This post follows a small designed protein as it is changed step by step against one target, a Sel1 repeat family protein from Gammaproteobacteria. Sel1 repeats are short pairs of helices that stack into a curved scaffold, often one that holds other proteins. Everything here, structures and binding effects alike, is computed, and nothing has been measured in a lab.

Target sequence: MQNNDMAWNDFYLARRLEWGQGMEPDVARAARLYRRAALRGLPEAQEALAFLYATGQGLVQDESMAAKWFGLAAEQGNCAAQHNLGVMYAEGRGVDRDPAQAVQWFHKAARNGSEVARDWLHDTRQSLREQLADAEQVRSTEG

The starting design is a minibinder of 64 residues, built mainly from two helices joined by a short turn. The model doesn't settle on a trustworthy way to dock it, so there are no starting contacts to rely on. Each design below is made from the best design so far and compared with it.

Starting design: MTKEEEIRLRYEESYFEFSMRVTKQIRQARKEGLSEEEIKELAKVERQKAREEMRKIVKAIESR

Predicted starting complex, target first:
């Protein structure tokens, strides 16, 4: 049996549990099934697990774990993960704040059609401009 | 496409829309100065709204 089939089965059951389709919602159980699928490499499950960690739904909030799982999904091209990892770098949540890294991830998410990433990209660039203006004397010493 | 396949596709579309909407709302909430506890509650409320929206969609699909 292909490992992708098992991962997709866990993922779809987790979705039903998270959203309560035909059953009472059980986000904690959904998180455990997302983890199994995420460990098999499924980016959709890695993103879903990361989002639950980031928001503390169904498990204890842990933004460091969220950033790690978003990173794995984002490297596989998952648009929502690219966007959310960008947010975490922009705000220093679960990772050290790094607006330059945030811009890179927002660009990738925006190329995948995320309008929200475009809004974040604009604000993140504005924040960089303001920081550069405040530090102008340091940069103006180039000879 | 079977009803089950249609429901699965619709869940993935709804999840994407929900995820993007919540992230945008959290950004706005932080700009407005809401606390981390208020932001967690906002995410919880938005998840409940998404469940309600999805239940209506599923009911419509199953009734066909």

Per the model, binding after phenylalanine 18 to arginine moves downward relative to the best design so far. Position 18 is in the binder's first helix. Neither version docks reliably, so no contact can be blamed. The likely problem is that a large, greasy ring gives way to a long, charged chain. Phe18 stays.

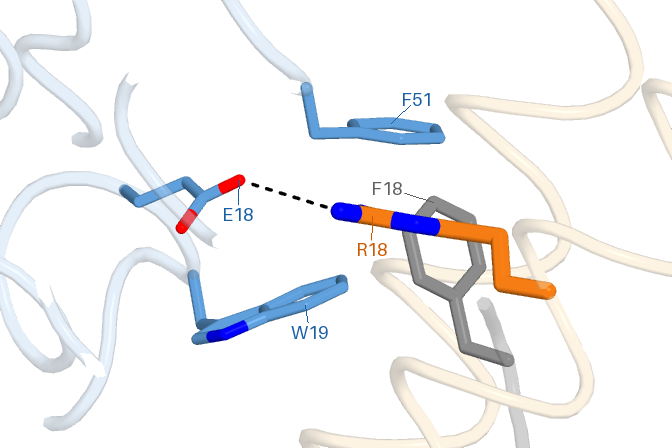
Close-up of phenylalanine 18 to arginine, with the old side chain in gray, the new one in orange and the target's Glu18, Trp19 and Phe51 in blue. These views use one predicted model apiece and draw its polar contacts as dashes; the text goes by what most predictions agree on, which may be fewer bonds.

Computed for glutamate 12 to alanine: weaker binding to the target. This residue is also in the first helix, and again the docking is too uncertain to show what it touches. Alanine removes both the negative charge and most of the side chain, and either loss could matter. Glu12 is kept.

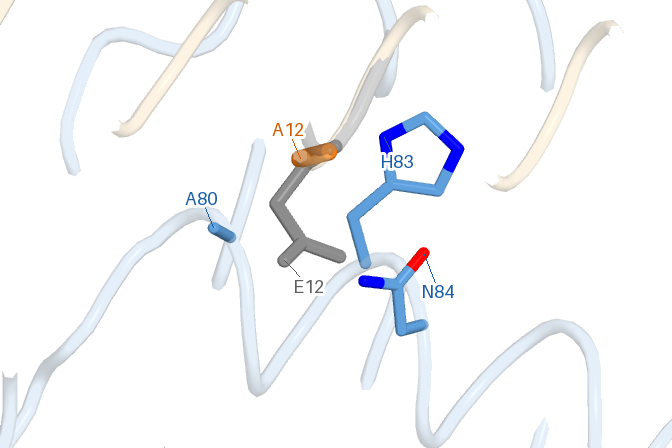
Close-up of glutamate 12 to alanine, the old binder laid onto the new pose, with the target's Ala80, His83 and Asn84.

Phenylalanine 16 to leucine: predicted binding deteriorates versus the best design so far. Leucine is still hydrophobic, but it is smaller and has no aromatic ring. With no dependable contacts before or after, the cause stays open. The starting design remains the one to beat.

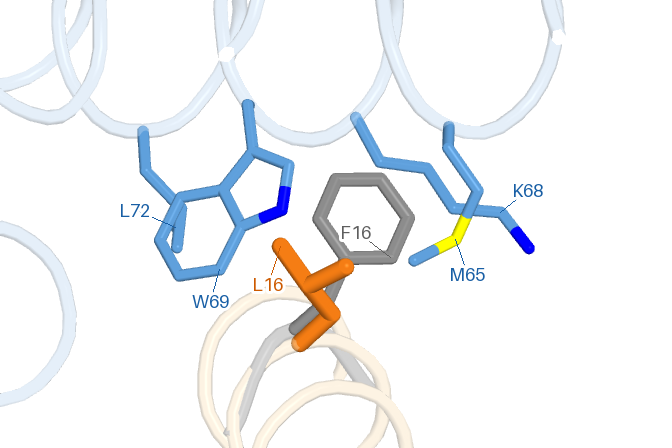
Close-up of phenylalanine 16 to leucine, the old binder laid onto the new pose, with the target's Met65, Lys68, Trp69 and Leu72.

Per the model, binding after isoleucine 7 to valine moves neither up nor down. Position 7 is near the start of the first helix. The old side chain has no reliable contact to compare, and the new valine only grazes the target's Gln21. The two side chains are close in size and equally greasy, which probably explains the tie. Ile7 stays.

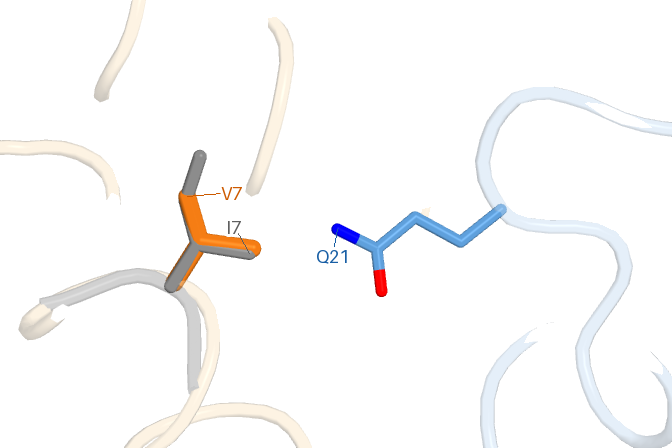
Close-up of isoleucine 7 to valine, the old binder laid onto the new pose, with the target's Gln21.

Computed for tyrosine 11 to isoleucine together with arginine 30 to histidine: weaker binding to the target. Both positions are in the first helix, 11 toward its start and 30 toward its end. One mutation removes an aromatic ring and its hydroxyl; the other trades a firmly positive side chain for one that is mostly neutral. Either might do the harm, and without a clear docked position the two can't be separated. Neither is carried forward.

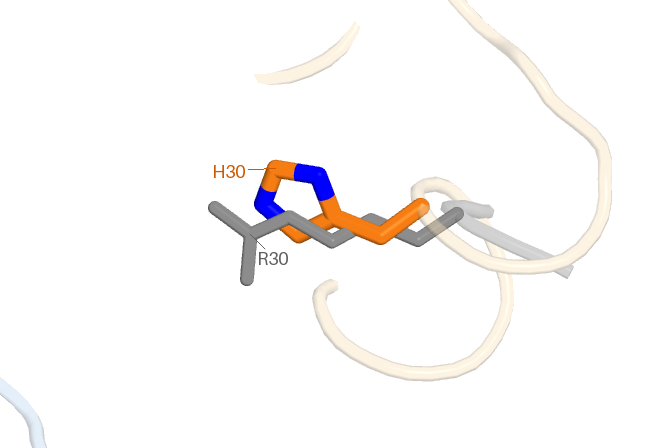
Close-up of arginine 30 to histidine, the old binder laid onto the new pose, with no target residue near enough to be drawn.

Glutamate 12 to aspartate: predicted binding holds steady versus the best design so far. Aspartate is one carbon shorter than glutamate but has the same negative charge, and here it forms a salt bridge with the target's Arg15. Alanine at this position was predicted to weaken binding, so the two results together suggest that the charge is what counts. Glu12 stays, since the swap brings no gain.

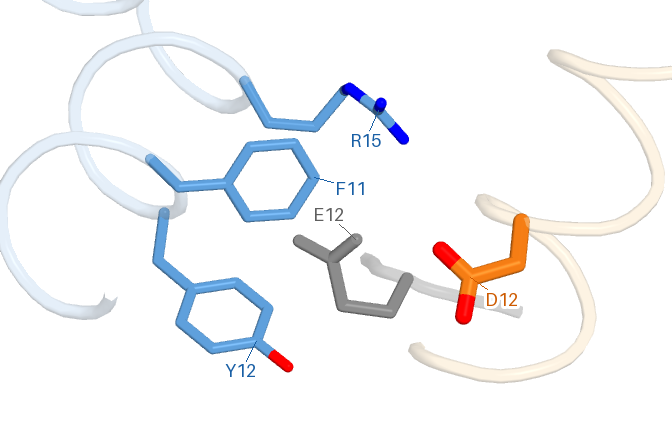
Close-up of glutamate 12 to aspartate, with the target's Phe11, Tyr12 and Arg15.

Per the model, binding after tyrosine 15 to phenylalanine moves downward. The two side chains differ only by a hydroxyl group, in the middle of the first helix. Contacts are unreadable on both sides of the change, but the obvious suspect is that lost hydroxyl and any hydrogen bond it could make. Tyr15 is retained.

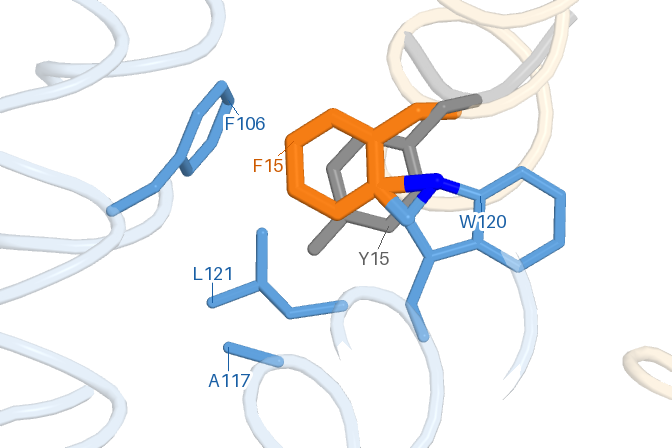
Close-up of tyrosine 15 to phenylalanine, the old binder laid onto the new pose, with the target's Phe106, Ala117, Trp120 and Leu121.

Computed for arginine 8 to tyrosine: weaker binding to the target. Near the start of the first helix, a long, positively charged chain becomes a flat aromatic one. The model trusts neither docking, so the loss of charge is only a plausible reason. Arg8 stays.

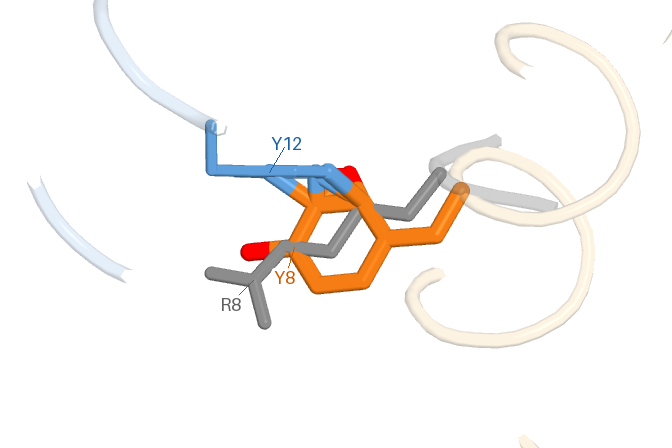
Close-up of arginine 8 to tyrosine, with the target's Tyr12.

Isoleucine 7 to alanine: predicted binding deteriorates versus the best design so far. Valine at this position made no difference, while alanine, smaller still, does. That pattern fits a need for some hydrophobic bulk here, though no dependable contact shows where the bulk would act. Ile7 is kept.

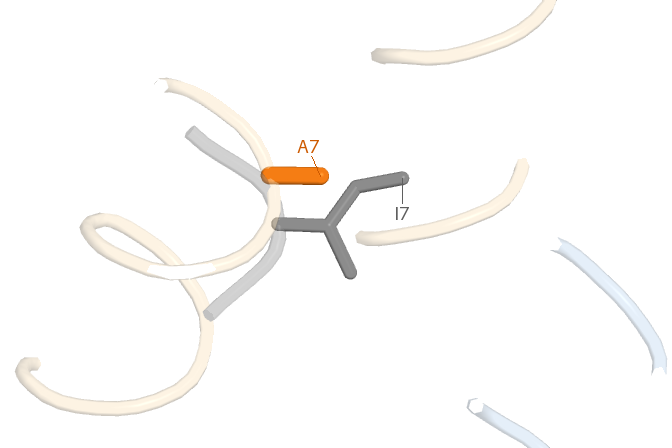
Close-up of isoleucine 7 to alanine, the old binder laid onto the new pose, with no target residue near enough to be drawn.

Per the model, binding after threonine 23 to tyrosine moves neither up nor down. This mutation is in the second half of the first helix. The new ring rests against the target's Phe51, Phe70 and Asn84, whereas the old threonine has no reliable contacts to set beside it. A larger surface might be expected to help, and the contacts don't explain why it doesn't. Thr23 stays.

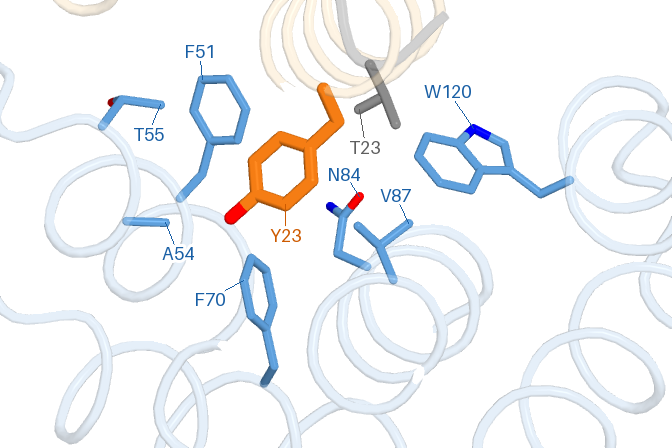
Close-up of threonine 23 to tyrosine, with the target's Phe51, Ala54, Thr55, Phe70, Asn84, Val87 and Trp120.

Computed for arginine 47 to tyrosine: much tighter binding to the target. Position 47 is in the second helix. The old arginine has no dependable contacts, but the new tyrosine hydrogen-bonds to the target's Glu18 and lies against Glu18, Phe51 and Gln57. A tyrosine can offer a ring to Phe51 and a hydroxyl to Glu18 at once, which probably makes it a good match for this mixed patch. This becomes the best design so far.

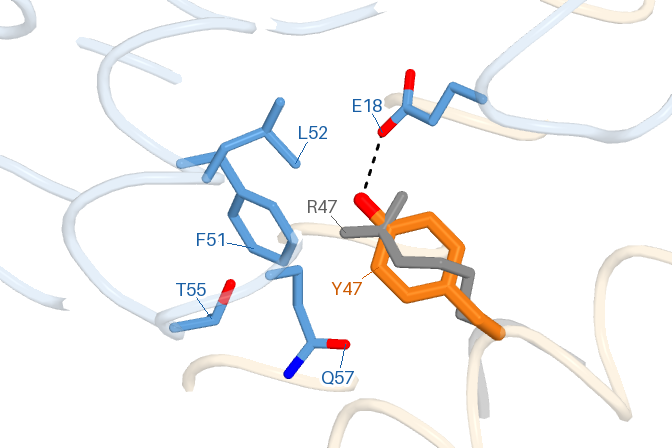
Close-up of arginine 47 to tyrosine, with the target's Glu18, Phe51, Leu52, Thr55 and Gln57.

Arginine 51 to leucine: predicted binding deteriorates sharply versus the best design so far. One helical turn after Tyr47, the arginine's side chain hydrogen-bonds to the backbone of the target's Glu18 and lies along Trp19 and Pro25. With leucine, the model loses its grip on the docking altogether. Leucine is greasy enough for Trp19 and Pro25 but can't form the hydrogen bond, and that is the likeliest reason for the drop. Arg51 stays.

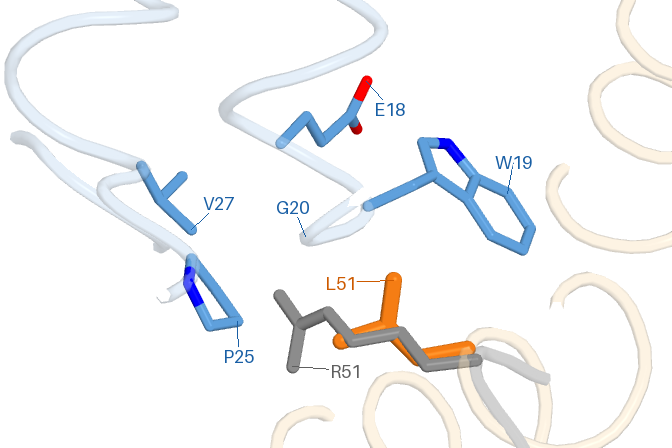
Close-up of arginine 51 to leucine, the variant laid onto the earlier design's pose, with the target's Glu18, Trp19, Gly20, Pro25 and Val27.

Per the model, binding after arginine 27 to valine together with lysine 44 to arginine moves upward. Arg27, late in the first helix, forms a salt bridge with the target's Glu91 and also touches Val87. Valine gives up that salt bridge, but still touches Glu91 and now meets Trp120, a hydrophobic partner that may suit it better. In the second helix, residue 44 only brushes the target's Gln57 before and after. Elsewhere, the binder's Ser19 gains a hydrogen bond to the target's Asn84. The mutations come as a pair, so the credit can't be divided. Both are carried forward.

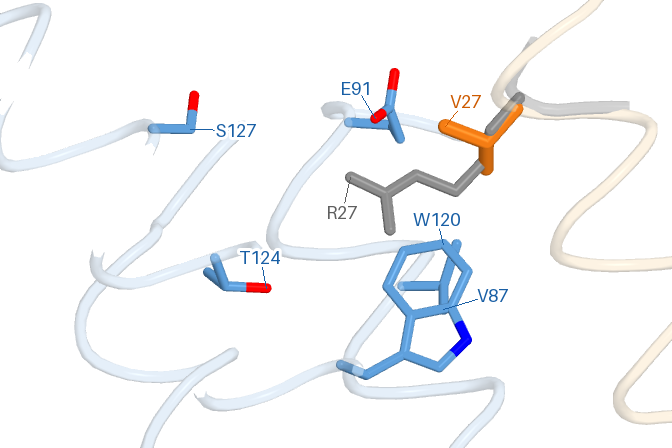
Close-up of arginine 27 to valine, with the target's Val87, Glu91, Trp120, Thr124 and Ser127.

Computed for alanine 43 to valine: tighter binding to the target. In the second helix, Ala43 already sits against the target's Thr55. Valine keeps that contact and reaches Gln57 as well. The extra bulk probably fills space that alanine leaves empty. Val43 joins the best design so far.

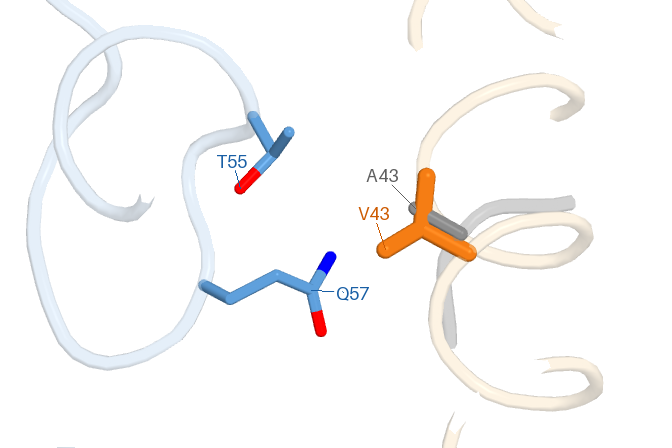
Close-up of alanine 43 to valine, with the target's Thr55 and Gln57.

Phenylalanine 16 to glutamine together with arginine 44 to lysine: predicted binding improves over the best design so far. Phe16 lies against the target's Cys79 and Ala80, while Gln16 has no lasting contact with the target. Residue 44, now back to its original lysine, still only brushes Gln57, and the binder's Thr23 picks up a contact with Asn84. Losing a contact and gaining predicted strength looks odd. One possibility is that position 16 is partly exposed to water, where a polar side chain is more at ease than phenylalanine or the leucine tried earlier. The pairing leaves that unproven. Both mutations are kept.

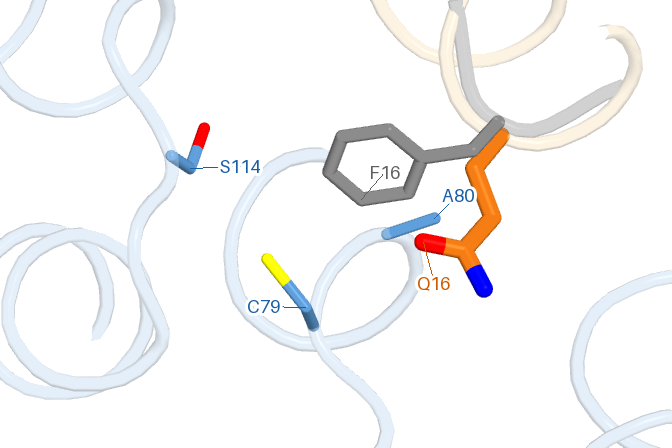
Close-up of phenylalanine 16 to glutamine, with the target's Cys79, Ala80 and Ser114.

Per the model, binding after valine 22 to alanine moves downward. Val22, in the first helix, sits against the target's Phe51, and so does its replacement. The partner is the same, but alanine is smaller and probably covers less of the ring. Val22 stays.

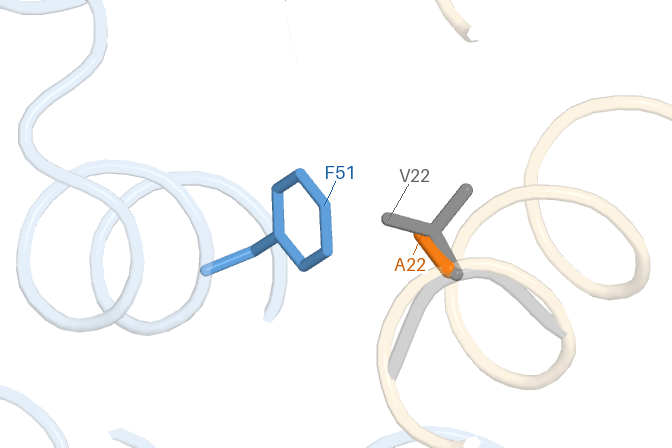
Close-up of valine 22 to alanine, with the target's Phe51.

Computed for serine 19 to valine together with methionine 54 to tyrosine: weaker binding to the target. In the first helix, Ser19 hydrogen-bonds to the target's Glu47 and Asn84 and touches Phe51; valine keeps only Phe51. In the second helix, Met54 lies against Trp19, while Tyr54 turns to Gln21 instead, with a hydrogen bond. The two lost hydrogen bonds at position 19 are a reasonable suspect, but the swap at 54 could contribute too. Neither mutation is adopted.

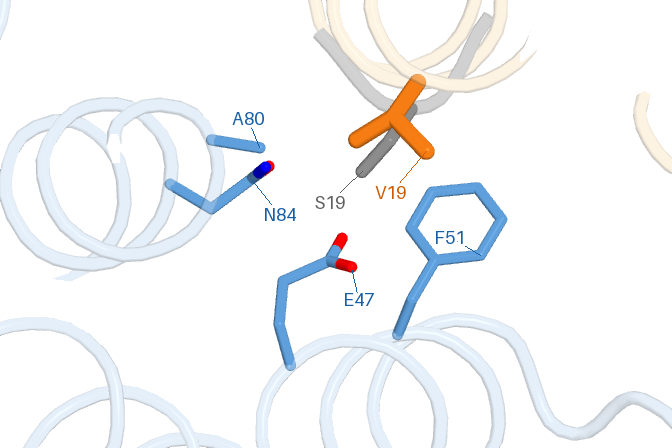
Close-up of serine 19 to valine, with the target's Glu47, Phe51, Ala80 and Asn84.

That leaves the design with Gln16, Val27, Val43 and Tyr47 as the best overall. It is predicted to bind far better than the starting design, and the model now docks it with confidence.

Final design: MTKEEEIRLRYEESYQEFSMRVTKQIVQARKEGLSEEEIKELVKVEYQKAREEMRKIVKAIESR

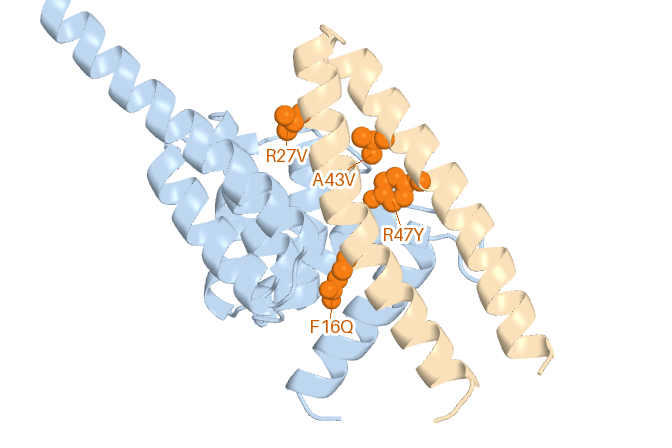
The whole final complex, with the target in pale blue, the binder in pale orange and the side chains that differ from the start as orange spheres.

What does this target want from a binder? The predictions favor two helices that share a greasy patch around the target's Trp19 and Phe51, ringed by polar and charged partners.

On the second helix, position 47 favors tyrosine, which serves Phe51 and Glu18 together. Position 51 favors arginine, whose side chain holds the backbone of Glu18; leucine there is best avoided. Position 43 favors valine over alanine, against Thr55 and Gln57. Met54 covers Trp19 and seems worth keeping, though tyrosine was tested there only alongside another change.

On the first helix, position 18 favors phenylalanine, which sits between Trp19 and Phe51, and not a charged arginine. Position 15 favors tyrosine, which touches Trp19 and hydrogen-bonds to Glu47. Position 12 wants a negative charge to pair with Arg15. Position 22 favors valine over the smaller alanine, and position 7 seems to need more bulk than alanine provides. Arg8, beside Tyr12, is favored over tyrosine. Ser19 probably earns its place through hydrogen bonds to Glu47 and Asn84. Valine at 27, near Trp120, and glutamine at 16 both look helpful, but each arrived with a second mutation.

Charges matter at the edge as well: in the final model, Arg30 pairs with Glu63 and Glu36 with Arg93. What the predictions advise against is shrinking the hydrophobic side chains that face Phe51, or removing a polar group that already has a partner on the target.